Nanobody variants against the copper chaperone CopZ

The target is CopZ, a copper chaperone from Bacillaceae.

Target sequence: MKETLKVEGMTCSCCVGKVEKSINQLDGVSSIKIDVDHKEVQVSFNKETVSLGQIKEKIEEEGYKVI

Starting nanobody (VHH): QVQLVESGGGLVQAGGSLRLSCAVSGRTSSVLEAGWFRQAPGKEREFVAGINLVYDEPYVADSAKGRFTISRDNAKNSVYLQMDSLKPEDTALYYCAASIVFRSYSTLREEDVNYWGQGTQVTVSS

Predicted structure:
């Protein structure tokens, strides 16, 4: 399953690394694509193992707002 | 916008070395991957080396492995390609490339490149 989230506050490569590492703590995430200029985080994941809600929660725990 | 300016190309004898530089300016914080592509006359542009700026992870094409090293200087917003043991087949126009897209578990793809430099010529004589 592939979903795109709008995420505010990612302004540099350091922010991208924090977000990517946080999402990768979840089992079932197969790939992550992050576009800082368009404020997008696209995730491919196994919906049987992880939910979009858990992914959003990880991003917000790092201090970035998911719209 | 991001601007890329290459330098360091030139003429060198086979077995020699060159160091290419790419100065990155503008919205440099949005650049997540950077690298080098090259195009020899009559051939398609091909990947040479890239560096993931999120994790500082360099990678090189098989044809350059063991000979070329990519690095960056964050303070100078610059990316470097050290080319050693040059061969005549390395003769090409070398382009700096930058991407505002990060992909986990992947290398820089030409389709993801958002910004290109003008290119710097590298000529290796036999």
């Amino acid at each position: 399953m592939k979903e795109t989230l709008k995420v505010e506050g990612m302004t540099c490569s350091c922010c991208v690394g924090k977000v990517e590492k946080s999402i990768n703590q979840l089992d079932g995430v197969s790939s992550i694509k992050i576009d800082v200029d368009h404020k997008e985080v696209q995730v491919s994941f196994n919906k049987e193992t992880v939910s979009l809600g858990q992914i959003k929660e990880k991003i917000e725990e790092e201090g970035y707002k998911v719209i | 916008q991001v601007q890329l300016v290459e330098s360091g190309g030139g003429l060198v004898q086979a077995g020699g070395s060159l160091r290419l530089s790419c100065a990155v300016s503008g919205r440099t914080s949005s650049v997540l991957e950077a690298g080098w592509f090259r195009q020899a006359p009559g051939k398609e542009r091909e990947f040479v080396a890239g560096i993931n700026l999120v994790y500082d992870e360099p990678y090189v094409a098989d044809s350059a492995k063991g000979r070329f090293t990519i690095s960056r200087d964050n303070a100078k917003n610059s990316v470097y390609l050290q080319m050693d043991s040059l061969k005549p087949e390395d003769t090409a126009l070398y382009y700096c490339a930058a991407s505002i897209v990060f992909r986990s578990y992947s290398t820089l793809r030409e389709e993801d490149v958002n910004y290109w430099g003008q290119g710097t010529q590298v000529t290796v004589s036999s």

The site on the target spans helical residues S13, V16, G17, E20, N24, V36 and D37, a strand from S30 to D35, and loop residues T11 and C12. Numbering is sequential along each chain, with no antibody scheme. All structures and binding effects here are computed, not measured.

Changes are always in the binder, and each variant is compared with the template, the best design so far. Binder positions 27 to 34 lie in or beside CDR1, 53 to 55 in CDR2, and 100 to 106 in CDR3.

The first variant carries R27G, L32G, V54P and S104Y, which per the model probably lower affinity. In the template, R27 forms a salt bridge with target D37, L32 and V54 lie against target S13 and V16, and S104 hydrogen-bonds to the backbone of target I32. The variant cannot be placed reliably, perhaps because glycine strips away contacts while tyrosine crowds the strand.

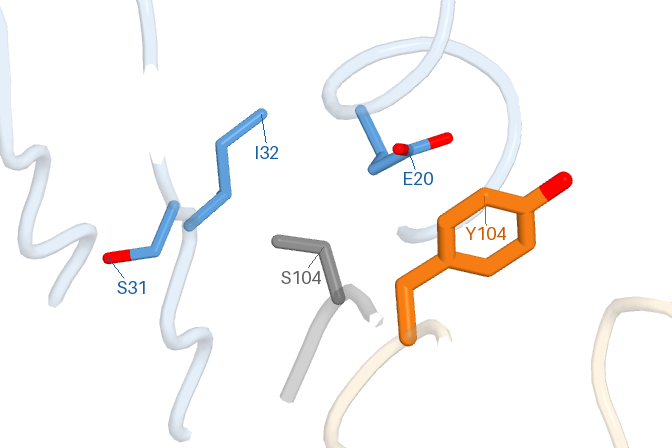
S104Y near target E20, S31 and I32, overlaid on the template's pose, with the old side chain gray, the new one orange and target residues blue. Here and below, any dashes link polar atoms that lie close in one sampled model; only those that persist from model to model count as bonds in the text.

All told, the L32I, V54G, Y55E and S104Y variant is predicted to bind more weakly. Its position is uncertain. Binder Y55 had hydrogen-bonded to target E20 and the G17 backbone, and a glutamate there might repel E20.

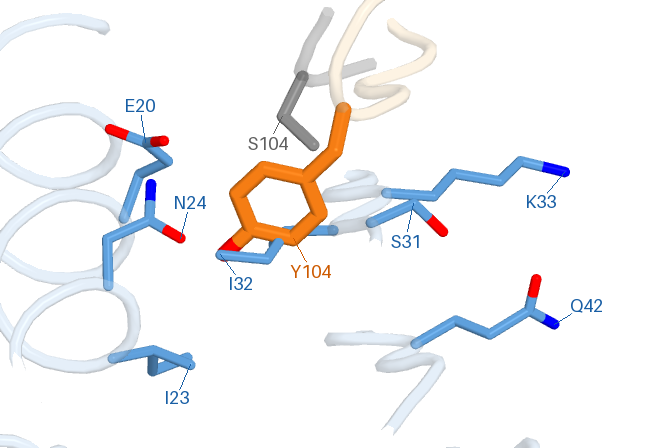
S104Y, overlaid on the template's pose, near target E20, N24, S31 and I32.

With L32G, L53V, Y55L and V101I, predicted affinity falls. No dependable pose emerges. Binder L53 only grazed target S13, and isoleucine resembles the valine lying on target K33 and D35. Losing the L32 side chain and the Y55 hydroxyl seems the likelier cost.

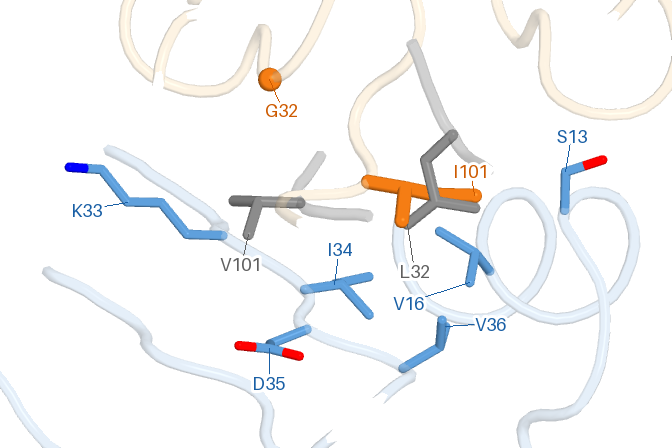
V101I and L32G with target S13, V16, K33, D35 and V36.

Per the model, L32T and I100K probably boost affinity greatly. Where I100 merely rested on target D37, K100 adds a salt bridge to it and a backbone hydrogen bond to target V36, while the binder's R27 bridge disappears. The smaller T32 keeps target S13 and V16 but releases V36. Binder S29 gains a backbone bond to target S13, and binder F102 and Y105 reach target I34 and S31, respectively. Charge pairing is a plausible cause, though the changes arrive together. This becomes the template.

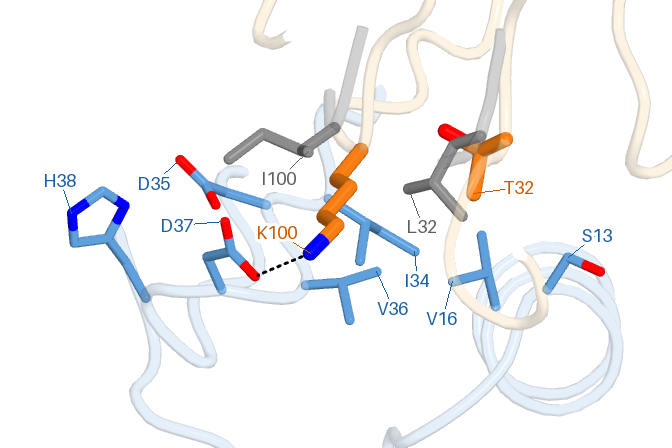
I100K and L32T with target S13, V16, V36 and D37.

All told, the T32R, V54G, F102L and Y105R variant is expected to bind far more weakly. The model finds no convincing arrangement. Binder F102 had covered target V16, E20 and I34, with a backbone bond to I34. Leucine may fill that space poorly, and arginine at 32 would bring charge against the nonpolar V16.

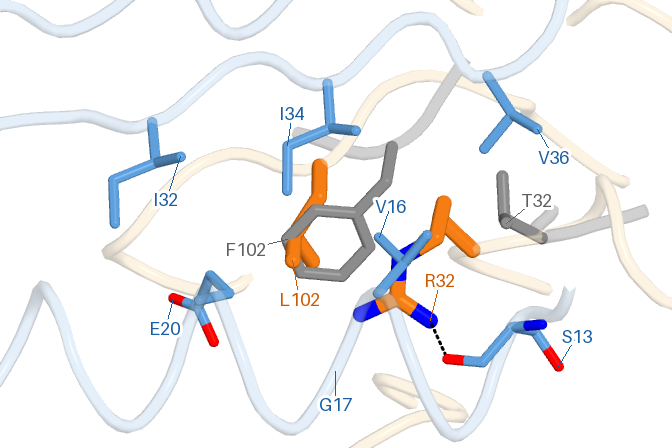
F102L and T32R with target S13, V16, E20 and I34.

With S29I and V101R, computed affinity falls sharply. The binding mode is unresolved. Arginine could pair with target D35, but may be repelled by neighboring K33. The branched isoleucine might also disturb the backbone bond from binder S29 to target S13.

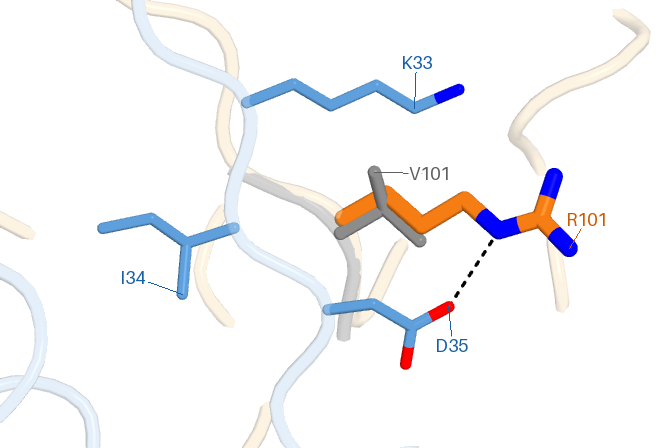
V101R with target K33, I34 and D35.

Per the model, T32F, K100L, F102R and Y105L probably lower affinity substantially. No trustworthy complex is obtained. Leucine cannot keep the salt bridge to target D37, and arginine replaces a ring on a largely nonpolar patch. Either could matter.

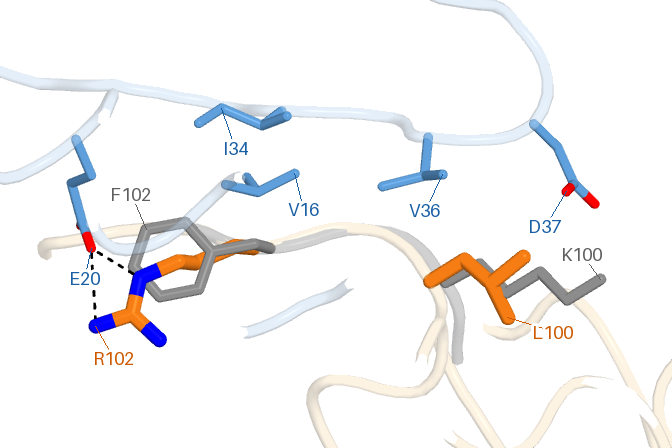
F102R and K100L with target V16, E20, I34, V36 and D37.

All told, the T32L and S104A variant is predicted to bind about as well as the template, which stays. L32 regains target V36. A104 loses the serine's side-chain hydrogen bond but keeps the backbone bond to target I32 and touches target E20. Several recent gains vanish, including the bond from binder S29. That leucine is acceptable again suggests I100K supplied most of the earlier improvement.

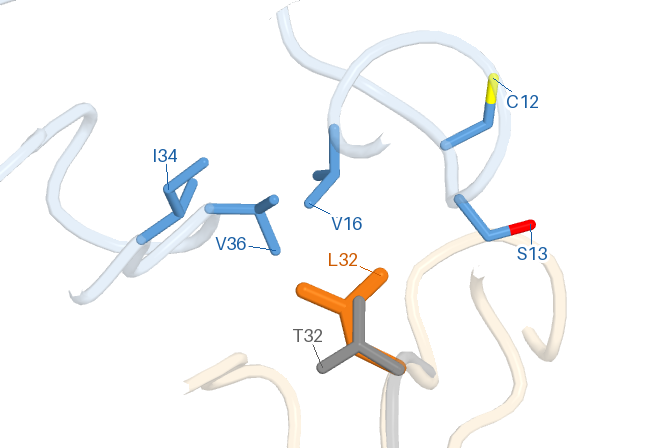
T32L with target S13, V16 and V36.

With T32R, V54I, F102K and S104F, modelled affinity drops steeply. The pose is too uncertain to read. Two charges now replace side chains that lay on target V16, and a ring replaces the small serine beside target I32.

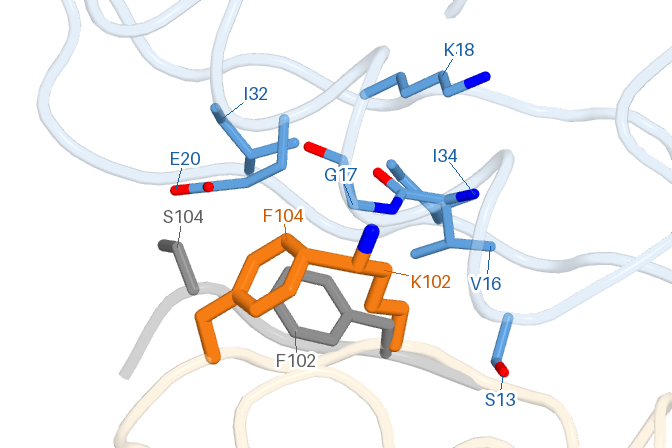
F102K and S104F, overlaid on the template's pose, near target V16, E20, I32 and I34.

Per the model, Y55G and K100R probably lower affinity. R100 reproduces the lysine's contacts with target V36 and D37. G55, however, gives up the tyrosine's hold on target G17, E20 and K21, which makes it the likelier cause.

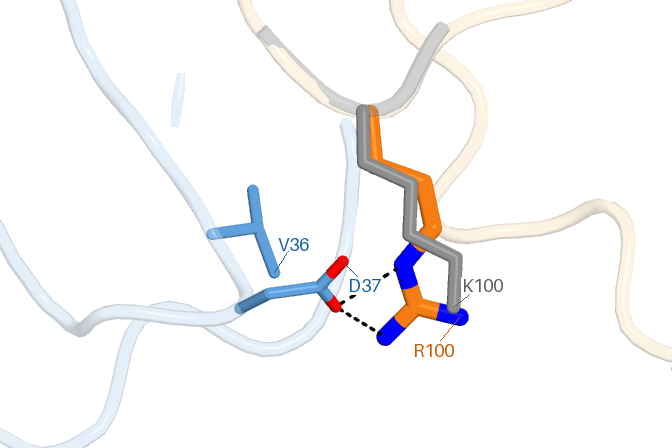
K100R with target V36 and D37.

All told, the V101I and S106E variant is expected to bind much as before. I101 lies on target K33 and D35 just as valine did, and neither side chain at 106 engages the target steadily. Binder Y105 leaves target S31 at little apparent cost. The template is unchanged.

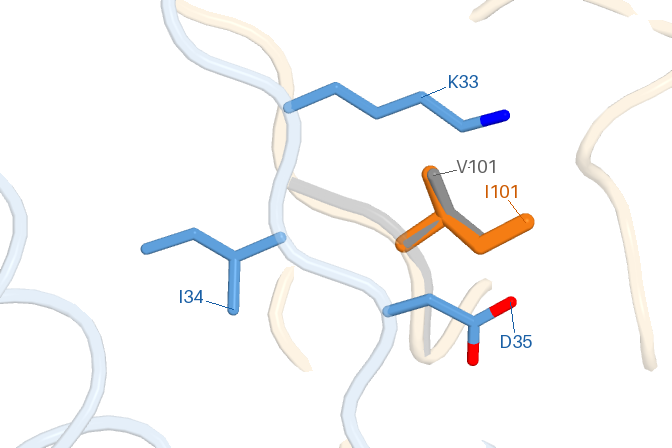
V101I with target K33, I34 and D35.

With S29A and F102Y, predicted affinity stays about where it was. A29 keeps the bond to target S13, which needs only backbone atoms, and Y102 preserves the phenylalanine's contacts, consistent with the ring being what matters. Binder Y55 loses its bond to target G17. Neither change is kept.

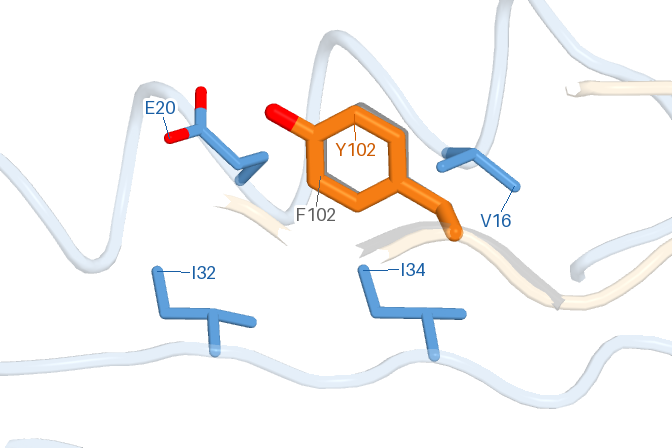
F102Y with target V16, E20, I32 and I34.

Per the model, S29A, T32L, V101T and S104A probably lower affinity. L32 and A104 make the same contacts as when paired earlier, but A29 loses its backbone bond and T101 holds target K33 without D35. Only V101T is untested, so its polar hydroxyl is a suspect, although the other changes may combine badly.

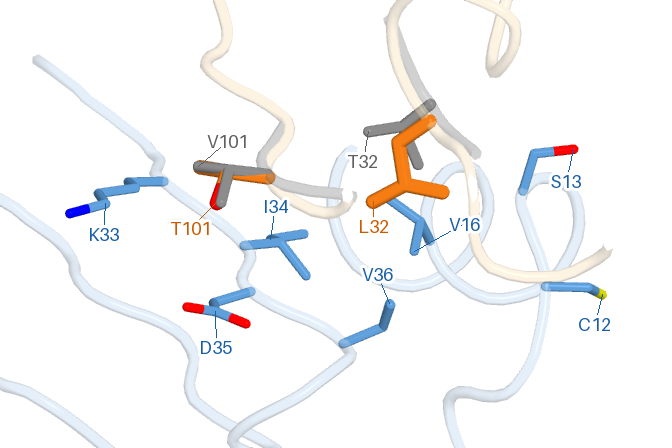
T32L and V101T with target S13, V16, K33, D35 and V36.

All told, the S29D, T32D, V54F and R103N variant is predicted to bind much more weakly. It has no clear placement. Asparagine removes the like-charge pairing of binder R103 with target K33, but aspartate at 32 and a bulky ring at 54 may both fit poorly against target V16.

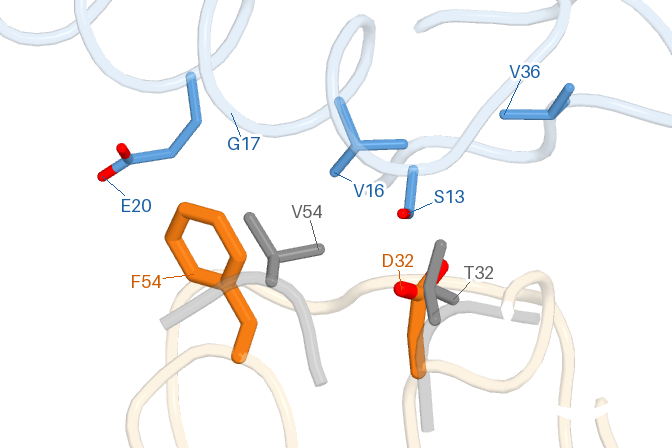
V54F and T32D with target S13, V16, E20 and V36.

With S29D, Y55R, F102L and S104W, expected affinity falls a long way. The model cannot settle on a pose. Arginine might pair with target E20, yet both rings that lay against that residue are gone, and tryptophan may be too large beside the target strand.

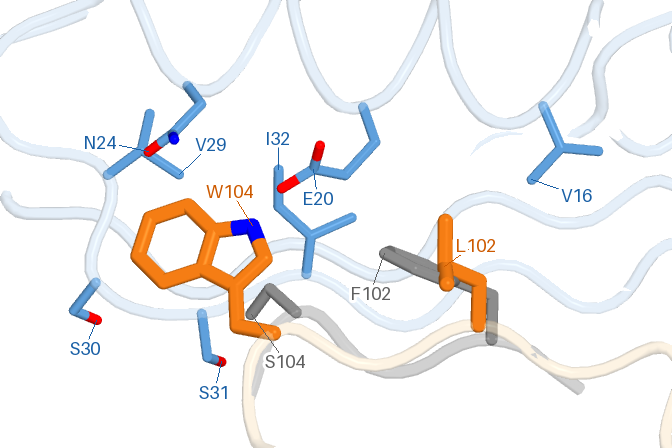
S104W and F102L with target V16, E20, S31 and I32.

Per the model, S30G, E33S, A34L and V101I probably boost affinity. I101 keeps target K33 and D35, G30 only brushes the target, as serine did, and binder positions 33 and 34 make no steady contact before or after. Binder S29 gains a hydrogen bond to the target T11 backbone, while T32, Y55 and K100 each lose some contact. The contacts explain little, and since V101I looked neutral earlier, a reshaped CDR1 is one possibility. This becomes the template.

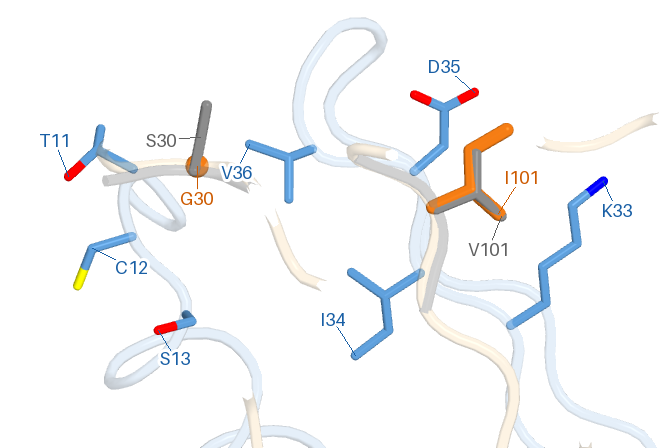
V101I and S30G with target T11, C12, S13, K33 and D35.

All told, the S29H, I101K, R103Y and Y105N variant is predicted to bind far more weakly. H29 touches target T11 but loses the serine's hydrogen bonds. K101 retains target D35 and lets go of K33, possibly through repulsion. N105 makes no lasting contact, and binder F102 slips off target I34. Y103 gains a hydrogen bond to target K33, which apparently does not compensate.

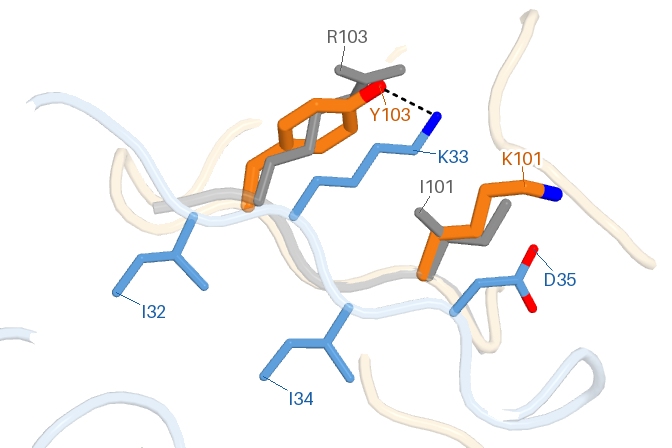
I101K and R103Y with target K33, I34 and D35.

The best design carries S30G, L32T, E33S, A34L, I100K and V101I. It has a confidently modelled interface and is predicted to bind far more strongly than the start.

Final sequence: QVQLVESGGGLVQAGGSLRLSCAVSGRTSGVTSLGWFRQAPGKEREFVAGINLVYDEPYVADSAKGRFTISRDNAKNSVYLQMDSLKPEDTALYYCAASKIFRSYSTLREEDVNYWGQGTQVTVSS

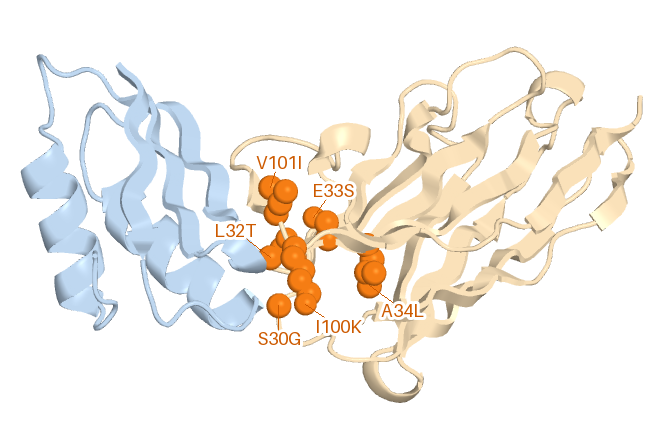
The final complex, with the target pale blue, the binder pale orange and the side chains that differ from the start as orange spheres.

The predictions favor a CDR3 that runs along the target strand, with backbone bonds from binder 100, 102 and 104 to target V36, I34 and I32. They favor lysine at 100 for target D37 (arginine makes the same contacts), valine or isoleucine at 101, phenylalanine or tyrosine at 102, and serine or alanine at 104. Elsewhere in the binder, they favor a small residue at 29 beside target T11 and S13, threonine or leucine at 32 and valine at 54 against target V16, and tyrosine at 55 on target E20.

They disfavor charge at binder 32 or 102, positive charge at 101, larger side chains at 29, rings at 104 and loss of Y55. These changes were only tried alongside others, so each warning remains an inference.